# Nanobody variants against mannosyltransferase OCH1

Target, mannosyltransferase OCH1 from Enterobacterales: MNIPKVIHMVWIGDESRRPDTLINSWRDKNPEWKIKVWGNRELAETRWINHAHINSMKPRSLAGVADMMRYEILLREGGFAVDADTCCIRPLADWLFDSQVCVAWENEIIRPGVLANGYLAAEPEAALISEVILTIKNKPSVVDNLPWITTGPKTLTDTVNRLNYANITRWPSHYFIPHHFTGTKYLGNGNIFAYQLWGSTRDINDQLADIAL

Starting nanobody, numbered sequentially along the chain: QVQLVESGGGLVQAGGSLRLSCAASGFISDFQVMAWFRRAPGKEREFVAAIDWQDGSTYYTDSVKGRFTISRDHAKNTVSLQMNSLRPEDTAVYYCARTVIYINIESEEEYRYWGQGTRVTVSA

Backbone model:
């Protein structure tokens, strides 16, 4: 497997509210992994493939901007992109990363068949990642519907299904999302490596920096 | 995996010309920036030229402006470097490099894929 041991996170907007305690949970549990946080400087200075859609999304949803950044970061560098509003509770195991692309289900009970792009790993220039970027680039607009549809989980899911993509591992949601924002719990009988706080969905992004672990 | 193969190096007298070519193979998307770097004897690798595949923008280090021209061929998935008015200080191993997004197009850390290099020797 050629997925590099680098964890990518995106935090753009008000960087004084960056959830450093949550970000550090990933660093603390995974000392052999490099942690890269992409902020306002990297957003502004990087020549993005989807720069036009990124610009139109900025006034609508920074989460949607982060979706597009995540795919292009993975295209260039590979690694494991995770949402910044997540807490790592167990070291990542090497066996998690056994395909060209690895991704979590969002929740098999309440949202069957939907992949969560908040936990997405890939080799550099993986064909699926390139196709997601192209699919977004070819849209006339990314602001004509909710970001989870236009740039997020639905776009990722639809692309995987359209391609019938073979070299992909789909993790049980309880590995990374044991608590869904709807209140649904799915703890399974397997490992739990992290949990998500759902910052944007719950409108609590400005409170994340104050969380004590 | 992307593989890059350079060709066109050789020995040339000062004032002469060479054309370098770099072919990309393996799985590749059309989203790319391709560049040439060079390493002169006893020196660190330095940026020479780059081209953004999408919009065709070109970039050159100051010492080669007006003498070197970078170009692309979409059909062959190749980038070329036409080197005119060559000087002895252009003597180096020239490397083709590729990335997809970047902050500083001249920084070698931005480039994920590299060719093996092709030697250019410019005699006085």
């Amino acid at each position: 497997m050629n997925i590099p041991k680098v964890i990518h996170m995106v935090w753009i907007g008000d960087e004084s509210r960056r959830p450093d305690t949550l970000i550090n949970s990933w660093r603390d549990k995974n000392p052999e992994w490099k942690i890269k946080v992409w902020g306002n400087r990297e957003l502004a200075e990087t020549r993005w493939i989807n720069h036009a859609h990124i610009n139109s999304m900025k006034p609508r949803s920074l989460a949607g901007v982060a979706d597009m950044m995540r795919y292009e970061i993975l295209l260039r560098e590979g690694g494991f992109a995770v949402d910044a509003d997540t807490c790592c509770i167990r070291p990542l195991a090497d066996w998690l990363f056994d395909s060209q692309v690895c991704v979590a289900w969002e929740n098999e009970i309440i949202r069957p068949g939907v992949l969560a792009n908040g936990y997405l790993a890939a080799e550099p220039e993986a064909a699926l990642i390139s196709e997601v970027i192209l699919t977004i680039k070819n849209k006339p607009s990314v602001v004509d519907n909710l970001p989870w549809i236009t740039t997020g989980p639905k776009t990722l899911t639809d692309t995987v299904n359209r391609l019938n993509y073979a070299n992909i591992t789909r993790w049980p949601s309880h590995y990374f999302i044991p608590h869904h924002f709807t209140g649904t719990k799915y703890l399974g009988n397997g490992n739990i490596f992290a949990y998500q706080l759902w910052g944007s969905t719950r409108d609590i992004n400005d409170q994340l920096a104050d969380i004590a672990l | 995996q992307v593989q890059l193969v350079e060709s066109g190096g050789g020995l040339v007298q000062a004032g002469g010309s060479l054309r370098l070519s770099c072919a990309a193979s393996g799985f590749i998307s059309d989203f790319q920036v391709m560049a040439w770097f060079r390493r002169a004897p006893g020196k660190e690798r330095e940026f020479v030229a780059a081209i953004d595949w999408q919009d065709g923008s070109t970039y050159y280090t100051d010492s080669v402006k007006g003498r070197f021209t970078i170009s692309r061929d979409h059909a062959k998935n190749t980038v070329s470097l036409q080197m005119n008015s060559l000087r002895p200080e252009d003597t180096a191993v020239y490397y083709c490099a590729r990335t997809v997004i970047y902050i500083n197009i001249e920084s070698e850390e931005e480039y994920r894929y590299w060719g093996q290099g092709t030697r250019v020797t410019v005699s006085a």

All structures and binding outcomes here come from prediction rather than measurement.

## Ile101Trp

Binder Ile101, in CDR3, nestles among target Thr46, Trp48, Ile49, Glu72 and Arg76, and its backbone hydrogen-bonds to Arg76. With tryptophan here, predicted affinity drops sharply. No reliable binding pose emerges, probably because the indole is too large for the pocket. The starting design remains the running best.

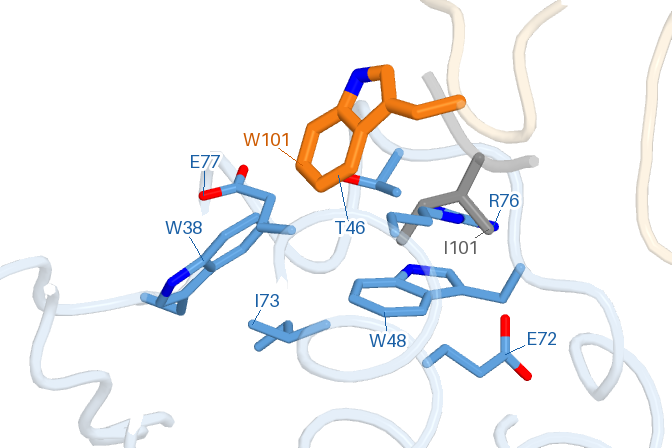
Ile101Trp, with the old side chain gray, the new one orange and target residues, including Trp48, Glu72 and Arg76, blue. Throughout, dashed lines are the polar contacts of just the one model drawn; the text follows the consensus of the predictions, so the two can differ.

## Tyr59Thr

Binder Tyr59, in CDR2, only grazes target Arg47. Threonine is predicted to be a neutral change and is not kept. It makes no lasting target contact, while binder Phe31 picks up target Leu75 and the backbone of binder Glu110 hydrogen-bonds to target Arg76. The tyrosine ring seems to contribute little.

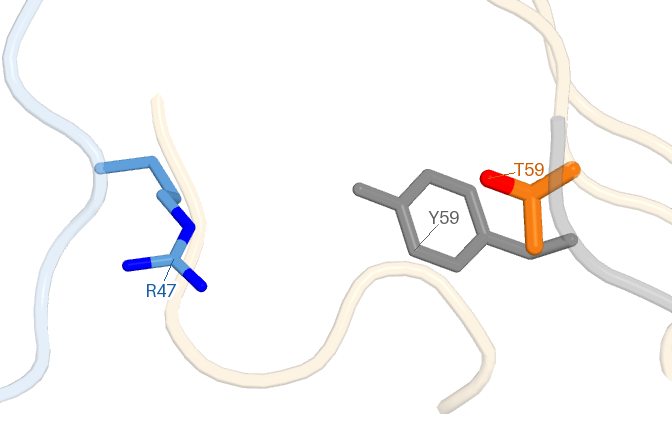
Tyr59Thr, shown with target Arg47.

## Tyr102Phe

Binder Tyr102, in CDR3, lies against target Arg47, and their backbones share a hydrogen bond. If phenylalanine goes in, the running best is expected to remain much the better binder. The variant cannot be placed with confidence. Phenylalanine keeps the ring and backbone, which implicates the hydroxyl, although the contacts do not explain its role.

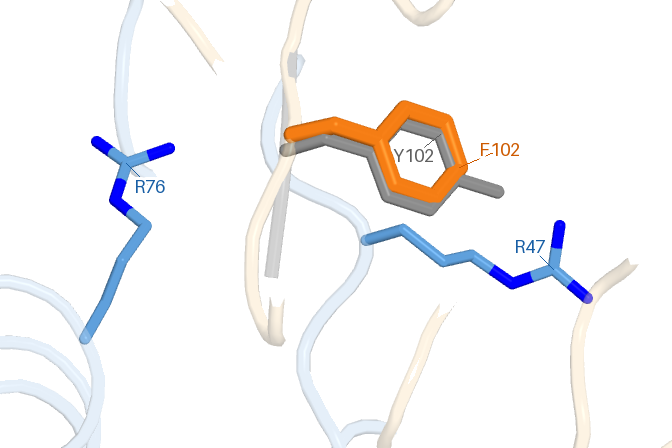
Tyr102Phe laid onto the earlier design's pose, with target Arg47 and Arg76.

## Asp52Trp

Binder Asp52, in CDR2, sits just within reach of target Arg47. In the modelled complex, the tryptophan variant binds far less favorably than the running best. It has no dependable pose. A bulky ring may crowd the loop, and it removes a negative charge near the arginine.

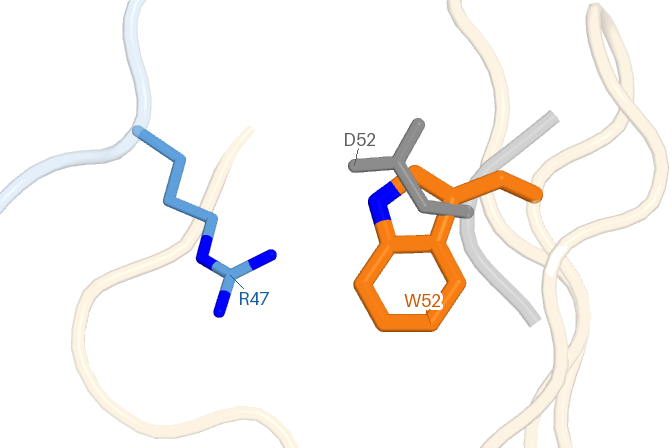
Asp52Trp, shown with target Arg47.

## Ile101Leu

Leucine replaces binder Ile101 in the pocket between target Trp48 and Arg76. Predicted affinity is down by a wide margin, and no convincing complex forms. The two residues are equal in size and similarly hydrophobic, so the pocket appears sensitive to where the side chain branches.

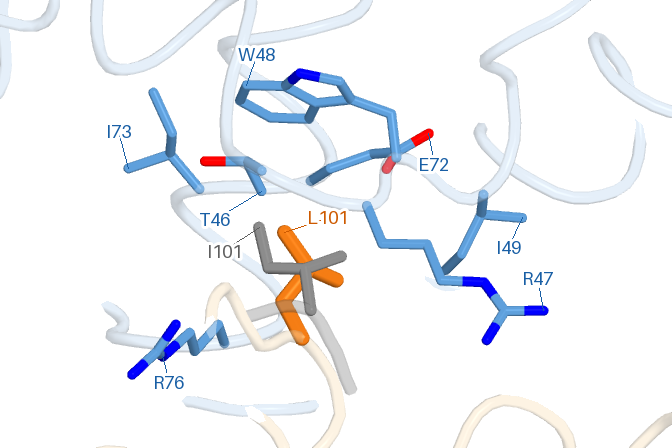
Ile101Leu among target residues including Thr46, Trp48 and Ile49.

## Ile101Thr

Threonine replaces binder Ile101, whose neighbors include the hydrophobic target residues Trp48 and Ile49. The prediction is a much worse binder, with an uncertain pose. Threonine keeps the beta branch but is shorter and polar, suggesting that branching alone is not enough.

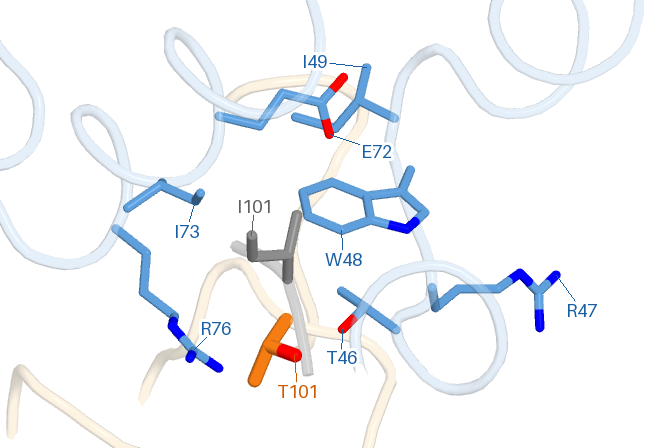
Ile101Thr laid onto the earlier design's pose, with target residues including Trp48, Ile49 and Glu72.

## Ser29His

Binder Ser29, in CDR1, lightly brushes target Glu125 and Ser130. With histidine in its place, the design is expected to outperform the running best. His29 rests against target Leu75 and Ser130 and hydrogen-bonds to Glu125, so the larger polar ring likely spans a gap that serine leaves open. Ser29His is carried forward.

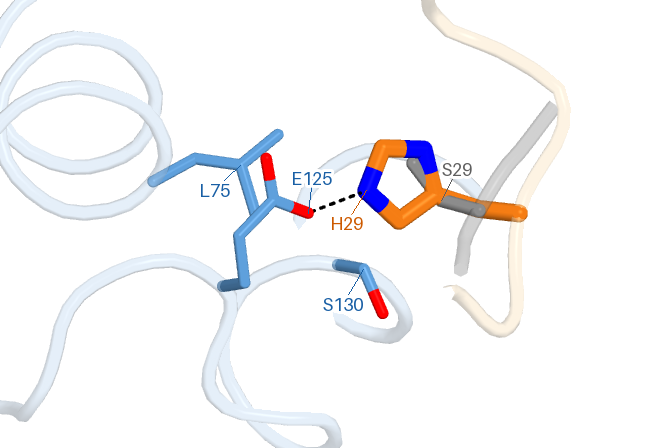
Ser29His with target Leu75, Glu125 and Ser130.

## Ile101Tyr

In the new running best, binder Ile101 still contacts target Thr46, Trp48, Ile49, Glu72 and Arg76. The tyrosine variant is modelled as binding far less favorably. It finds no reliable pose, and as with tryptophan, aromatic bulk probably overfills the site.

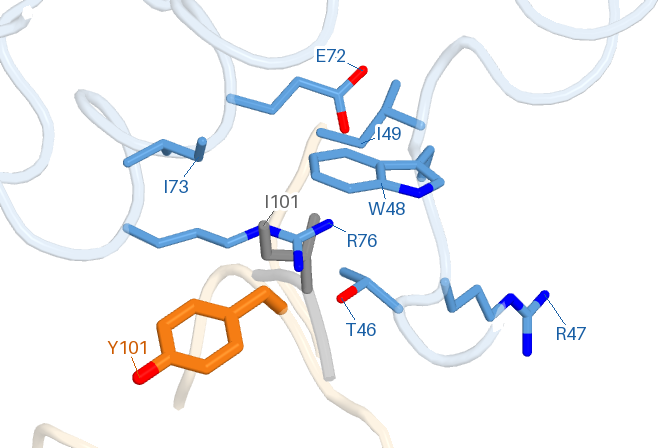
Ile101Tyr among target residues including Trp48, Glu72 and Arg76.

## Ile101Gly

Glycine removes the side chain that binder Ile101 places in that same target pocket. Computed affinity falls steeply, and the binder's placement becomes uncertain. An empty pocket and a more flexible CDR3 are plausible causes.

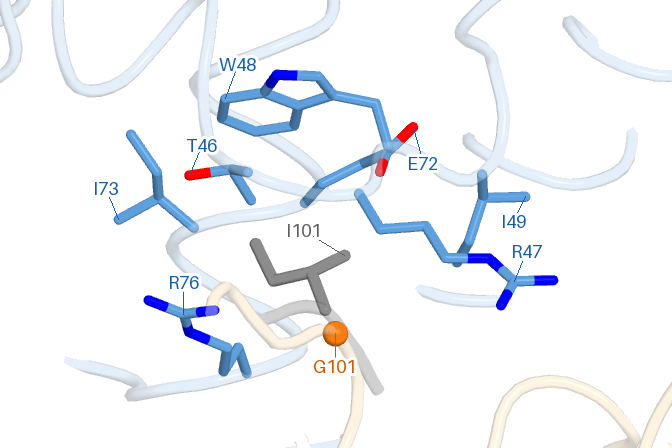
Ile101Gly with target residues including Thr46, Trp48 and Ile49.

## Ile28Thr

Binder Ile28, in CDR1, leans on target Ala127. Threonine here gives a better predicted binder. Thr28 keeps that contact, and binder Phe31 now also reaches target Ser130. The smaller residue may let CDR1 settle more comfortably against the target helix. Ile28Thr joins Ser29His in the running best.

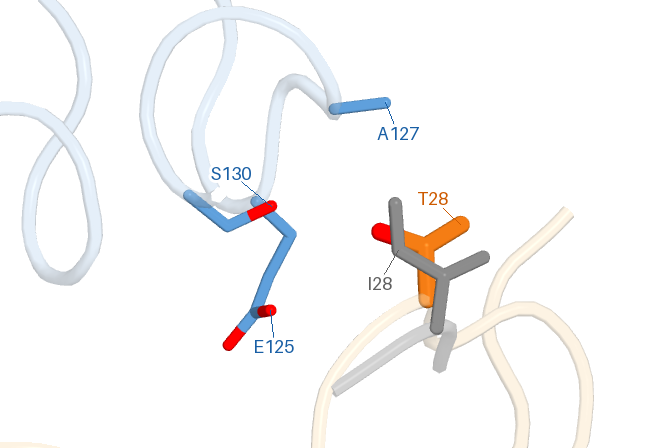
Ile28Thr with target Glu125, Ala127 and Ser130.

## Phe27Tyr

Binder Phe27, in CDR1, rests on target Glu125. If tyrosine replaces it, the design is expected to roughly match the running best. Tyr27 only skims Glu125, and binder Thr28 loses target Ala127. Meanwhile, binder Val2 meets Glu125, and binder Arg112 touches target Pro124 and hydrogen-bonds to the backbone of target Arg76. Gains and losses seem to cancel, and the mutation is not kept.

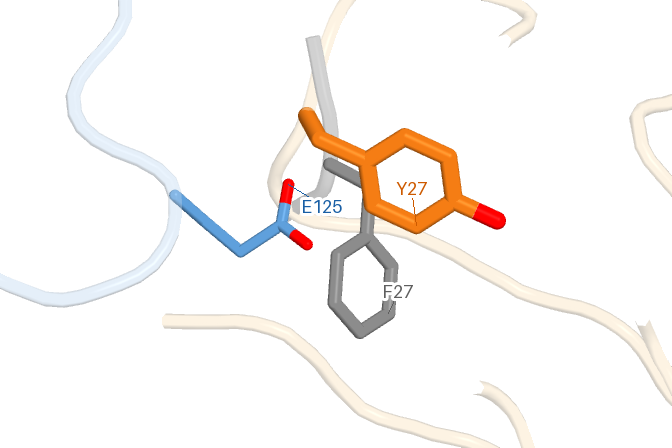
Phe27Tyr, shown with target Glu125.

## Thr28Ile + Tyr102Arg + Tyr113Trp

Binder Thr28 touches target Ala127, while in CDR3, Tyr102 pairs with the backbone of target Arg47 and Tyr113 lies on target Glu125. In the modelled complex, this combination binds far less favorably than the running best. No trustworthy pose results. Arg102 may be repelled by target Arg47, and Ile28 reverses an earlier gain, but the effects cannot be separated.

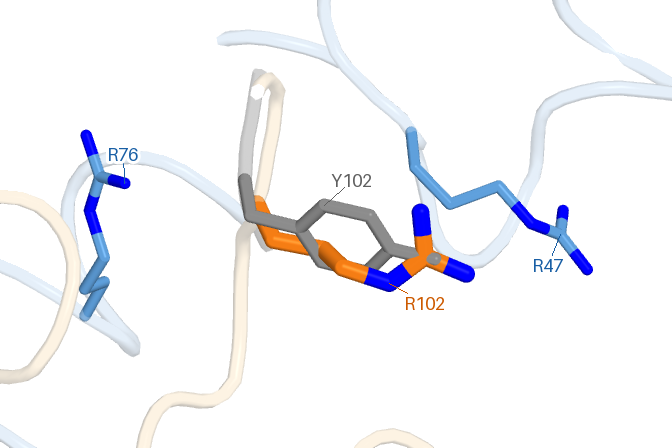
Tyr102Arg laid onto the earlier design's pose, with target Arg47 and Arg76.

## Thr28Pro + Asp30Arg + Tyr113Phe

Binder Thr28 and Tyr113 contact target Ala127 and Glu125 respectively, and Asp30, in CDR1, has no consistent target partner. With these mutations together, predicted affinity is up.

Pro28 stays on Ala127, Arg30 also lacks a steady partner, and Phe113 touches target Met1 as well as Glu125. Binder Val2 also gains Met1, and binder Phe31 gains target Lys137. Proline may stiffen CDR1, and phenylalanine may suit the nonpolar methionine, but no single mutation can be credited. All three are carried forward.

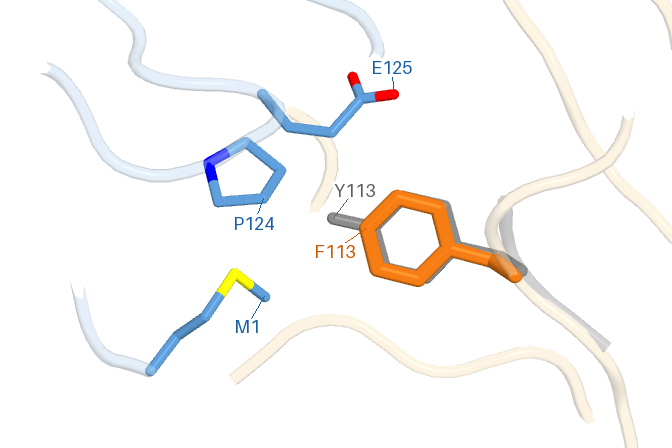
Tyr113Phe with target Met1, Pro124 and Glu125.

## Gln54Asp

Binder Gln54, in CDR2, lies against target Ile49. Aspartate is predicted to make a worse binder and is not kept. Asp54 forms salt bridges with target Arg47 and Lys137 but gives up Ile49. The new charge pairs may not repay the lost packing and the cost of stripping water from a carboxylate.

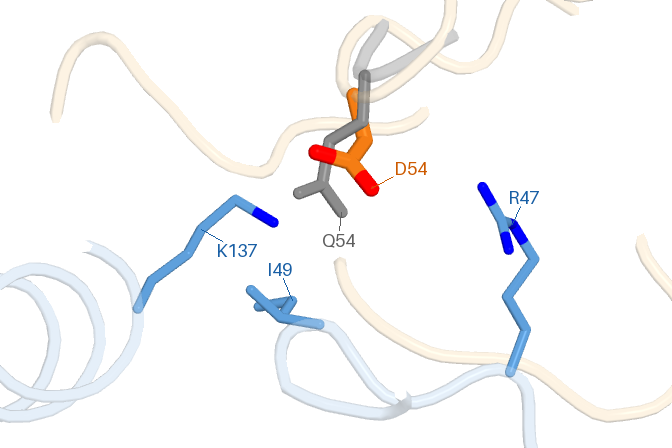
Gln54Asp with target Arg47, Ile49 and Lys137.

## Arg98Tyr

Binder Arg98, in CDR3, forms a salt bridge with target Glu125. If tyrosine takes its place, the running best is expected to stay ahead. Tyr98 touches and hydrogen-bonds to Glu125, which probably cannot replace the charge pairing. Binder Val2 also shifts from target Met1 to Glu125, binder Phe113 loses Met1, and binder Phe31 loses target Lys137.

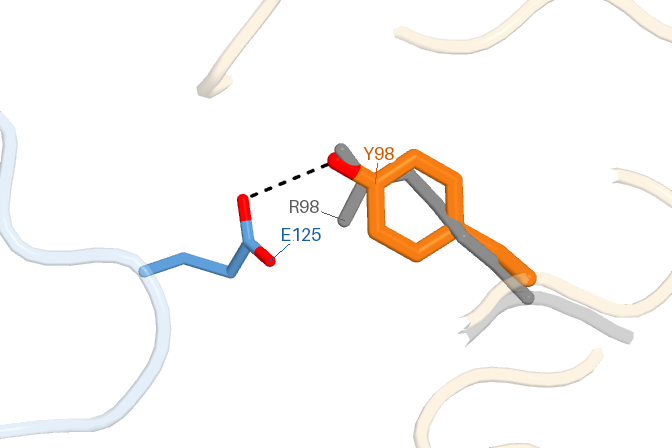
Arg98Tyr, shown with target Glu125.

## Phe27Leu

Leucine replaces the ring that binder Phe27 sets against target Glu125. The variant is modelled as binding far less favorably than the running best. Leu27 still touches Glu125, but binder Val2 and Phe113 lose target Met1, and binder His29 loses target Leu75. Since tyrosine is tolerated in an earlier design, an aromatic ring here likely braces the neighboring binder residues.

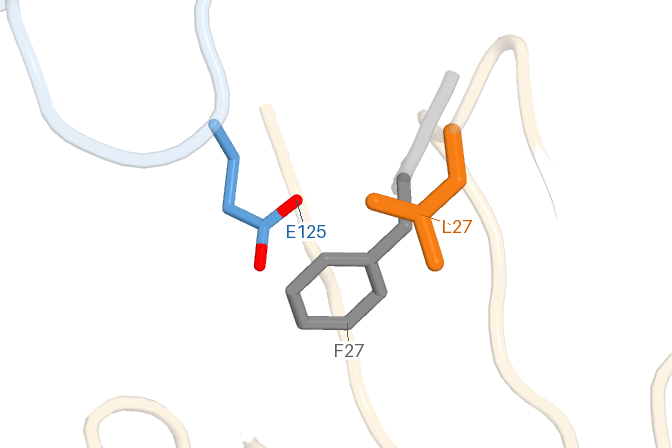
Phe27Leu, shown with target Glu125.

## Asp52Gln + Ile103His + Arg112Gln

In the running best, binder Asp52 forms a salt bridge with target Arg47. In CDR3, Ile103 covers target Glu45 and Thr46, while Arg112 lies along target Arg76, hydrogen-bonds to its backbone and pairs with target Glu77. With all three replaced, predicted affinity is far lower.

Gln52 has no stable target contact, and Gln112 keeps only its packing against Arg76. His103 touches Glu45 and hydrogen-bonds to its backbone but leaves Thr46. Binder Arg30 gains target Leu134, yet binder Pro28 loses target Ala127, and binder His29 loses target Leu75 and its bond to Glu125. The missing salt bridges are a plausible cause, though no mutation is isolated.

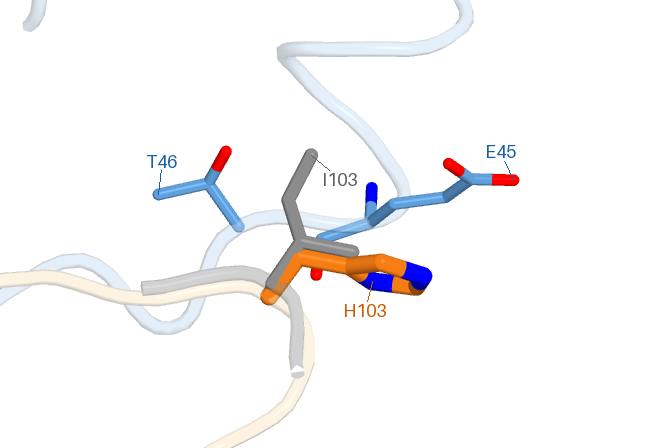
Ile103His with target Glu45 and Thr46.

## Phe113Ile

Binder Phe113 sits against target Met1 and Glu125. Isoleucine gives a much worse predicted binder. Ile113 keeps only Glu125, and binder Val2, Phe27 and Pro28 lose target Met1, Glu125 and Ala127 respectively. A flat ring seems to support this edge of the interface in a way that a branched chain cannot.

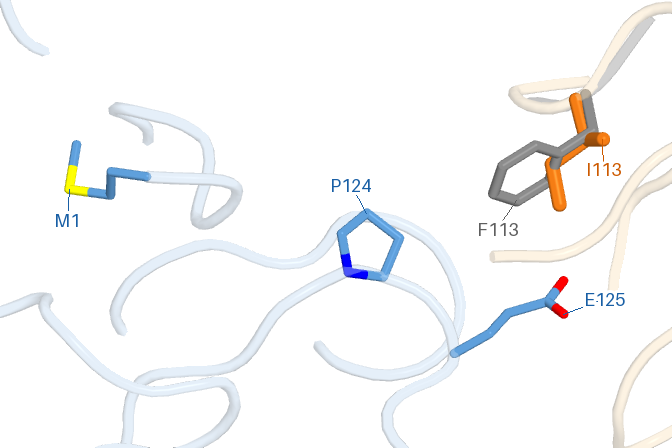
Phe113Ile with target Met1, Pro124 and Glu125.

## Ile28Pro + Ser29His + Asp30Arg + Tyr113Phe

The best design overall carries these mutations relative to the start. It is predicted to bind far better than the starting nanobody, and its interface is modelled with confidence.

Final sequence: QVQLVESGGGLVQAGGSLRLSCAASGFPHRFQVMAWFRRAPGKEREFVAAIDWQDGSTYYTDSVKGRFTISRDHAKNTVSLQMNSLRPEDTAVYYCARTVIYINIESEEEYRFWGQGTRVTVSA

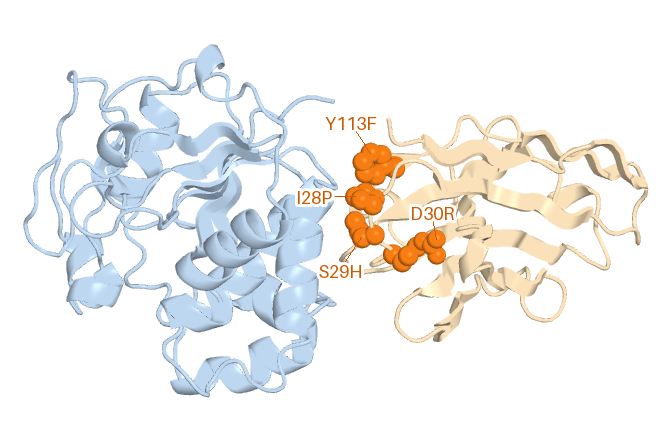
The whole final complex, with the target pale blue, the binder pale orange and side chains that differ from the start as orange spheres.

## What the predictions favor

The predictions favor isoleucine at binder position 101, in the pocket around target Trp48 and Arg76, and tyrosine at 102 against target Arg47. Even conservative replacements at either position fare badly. In the best design, binder Phe31, Val100 and Ile103 add hydrophobic packing, though none is varied alone.

Around target Glu125, the models prefer a binder with aromatic rings at 27 and 113, histidine at 29 and arginine at 98. At binder position 28, threonine does better than isoleucine, while proline is supported only together with Arg30 and Phe113. The favored interface also pairs charges: binder Asp52 and Asp55 with target Arg47, binder Glu110 with target Arg76, and binder Arg112 with target Glu77.

On the binder, position 59 appears tolerant, but the predictions argue against bulk at 52, aliphatic replacements at 27 or 113, and trading the packing of Gln54 for aspartate's salt bridges.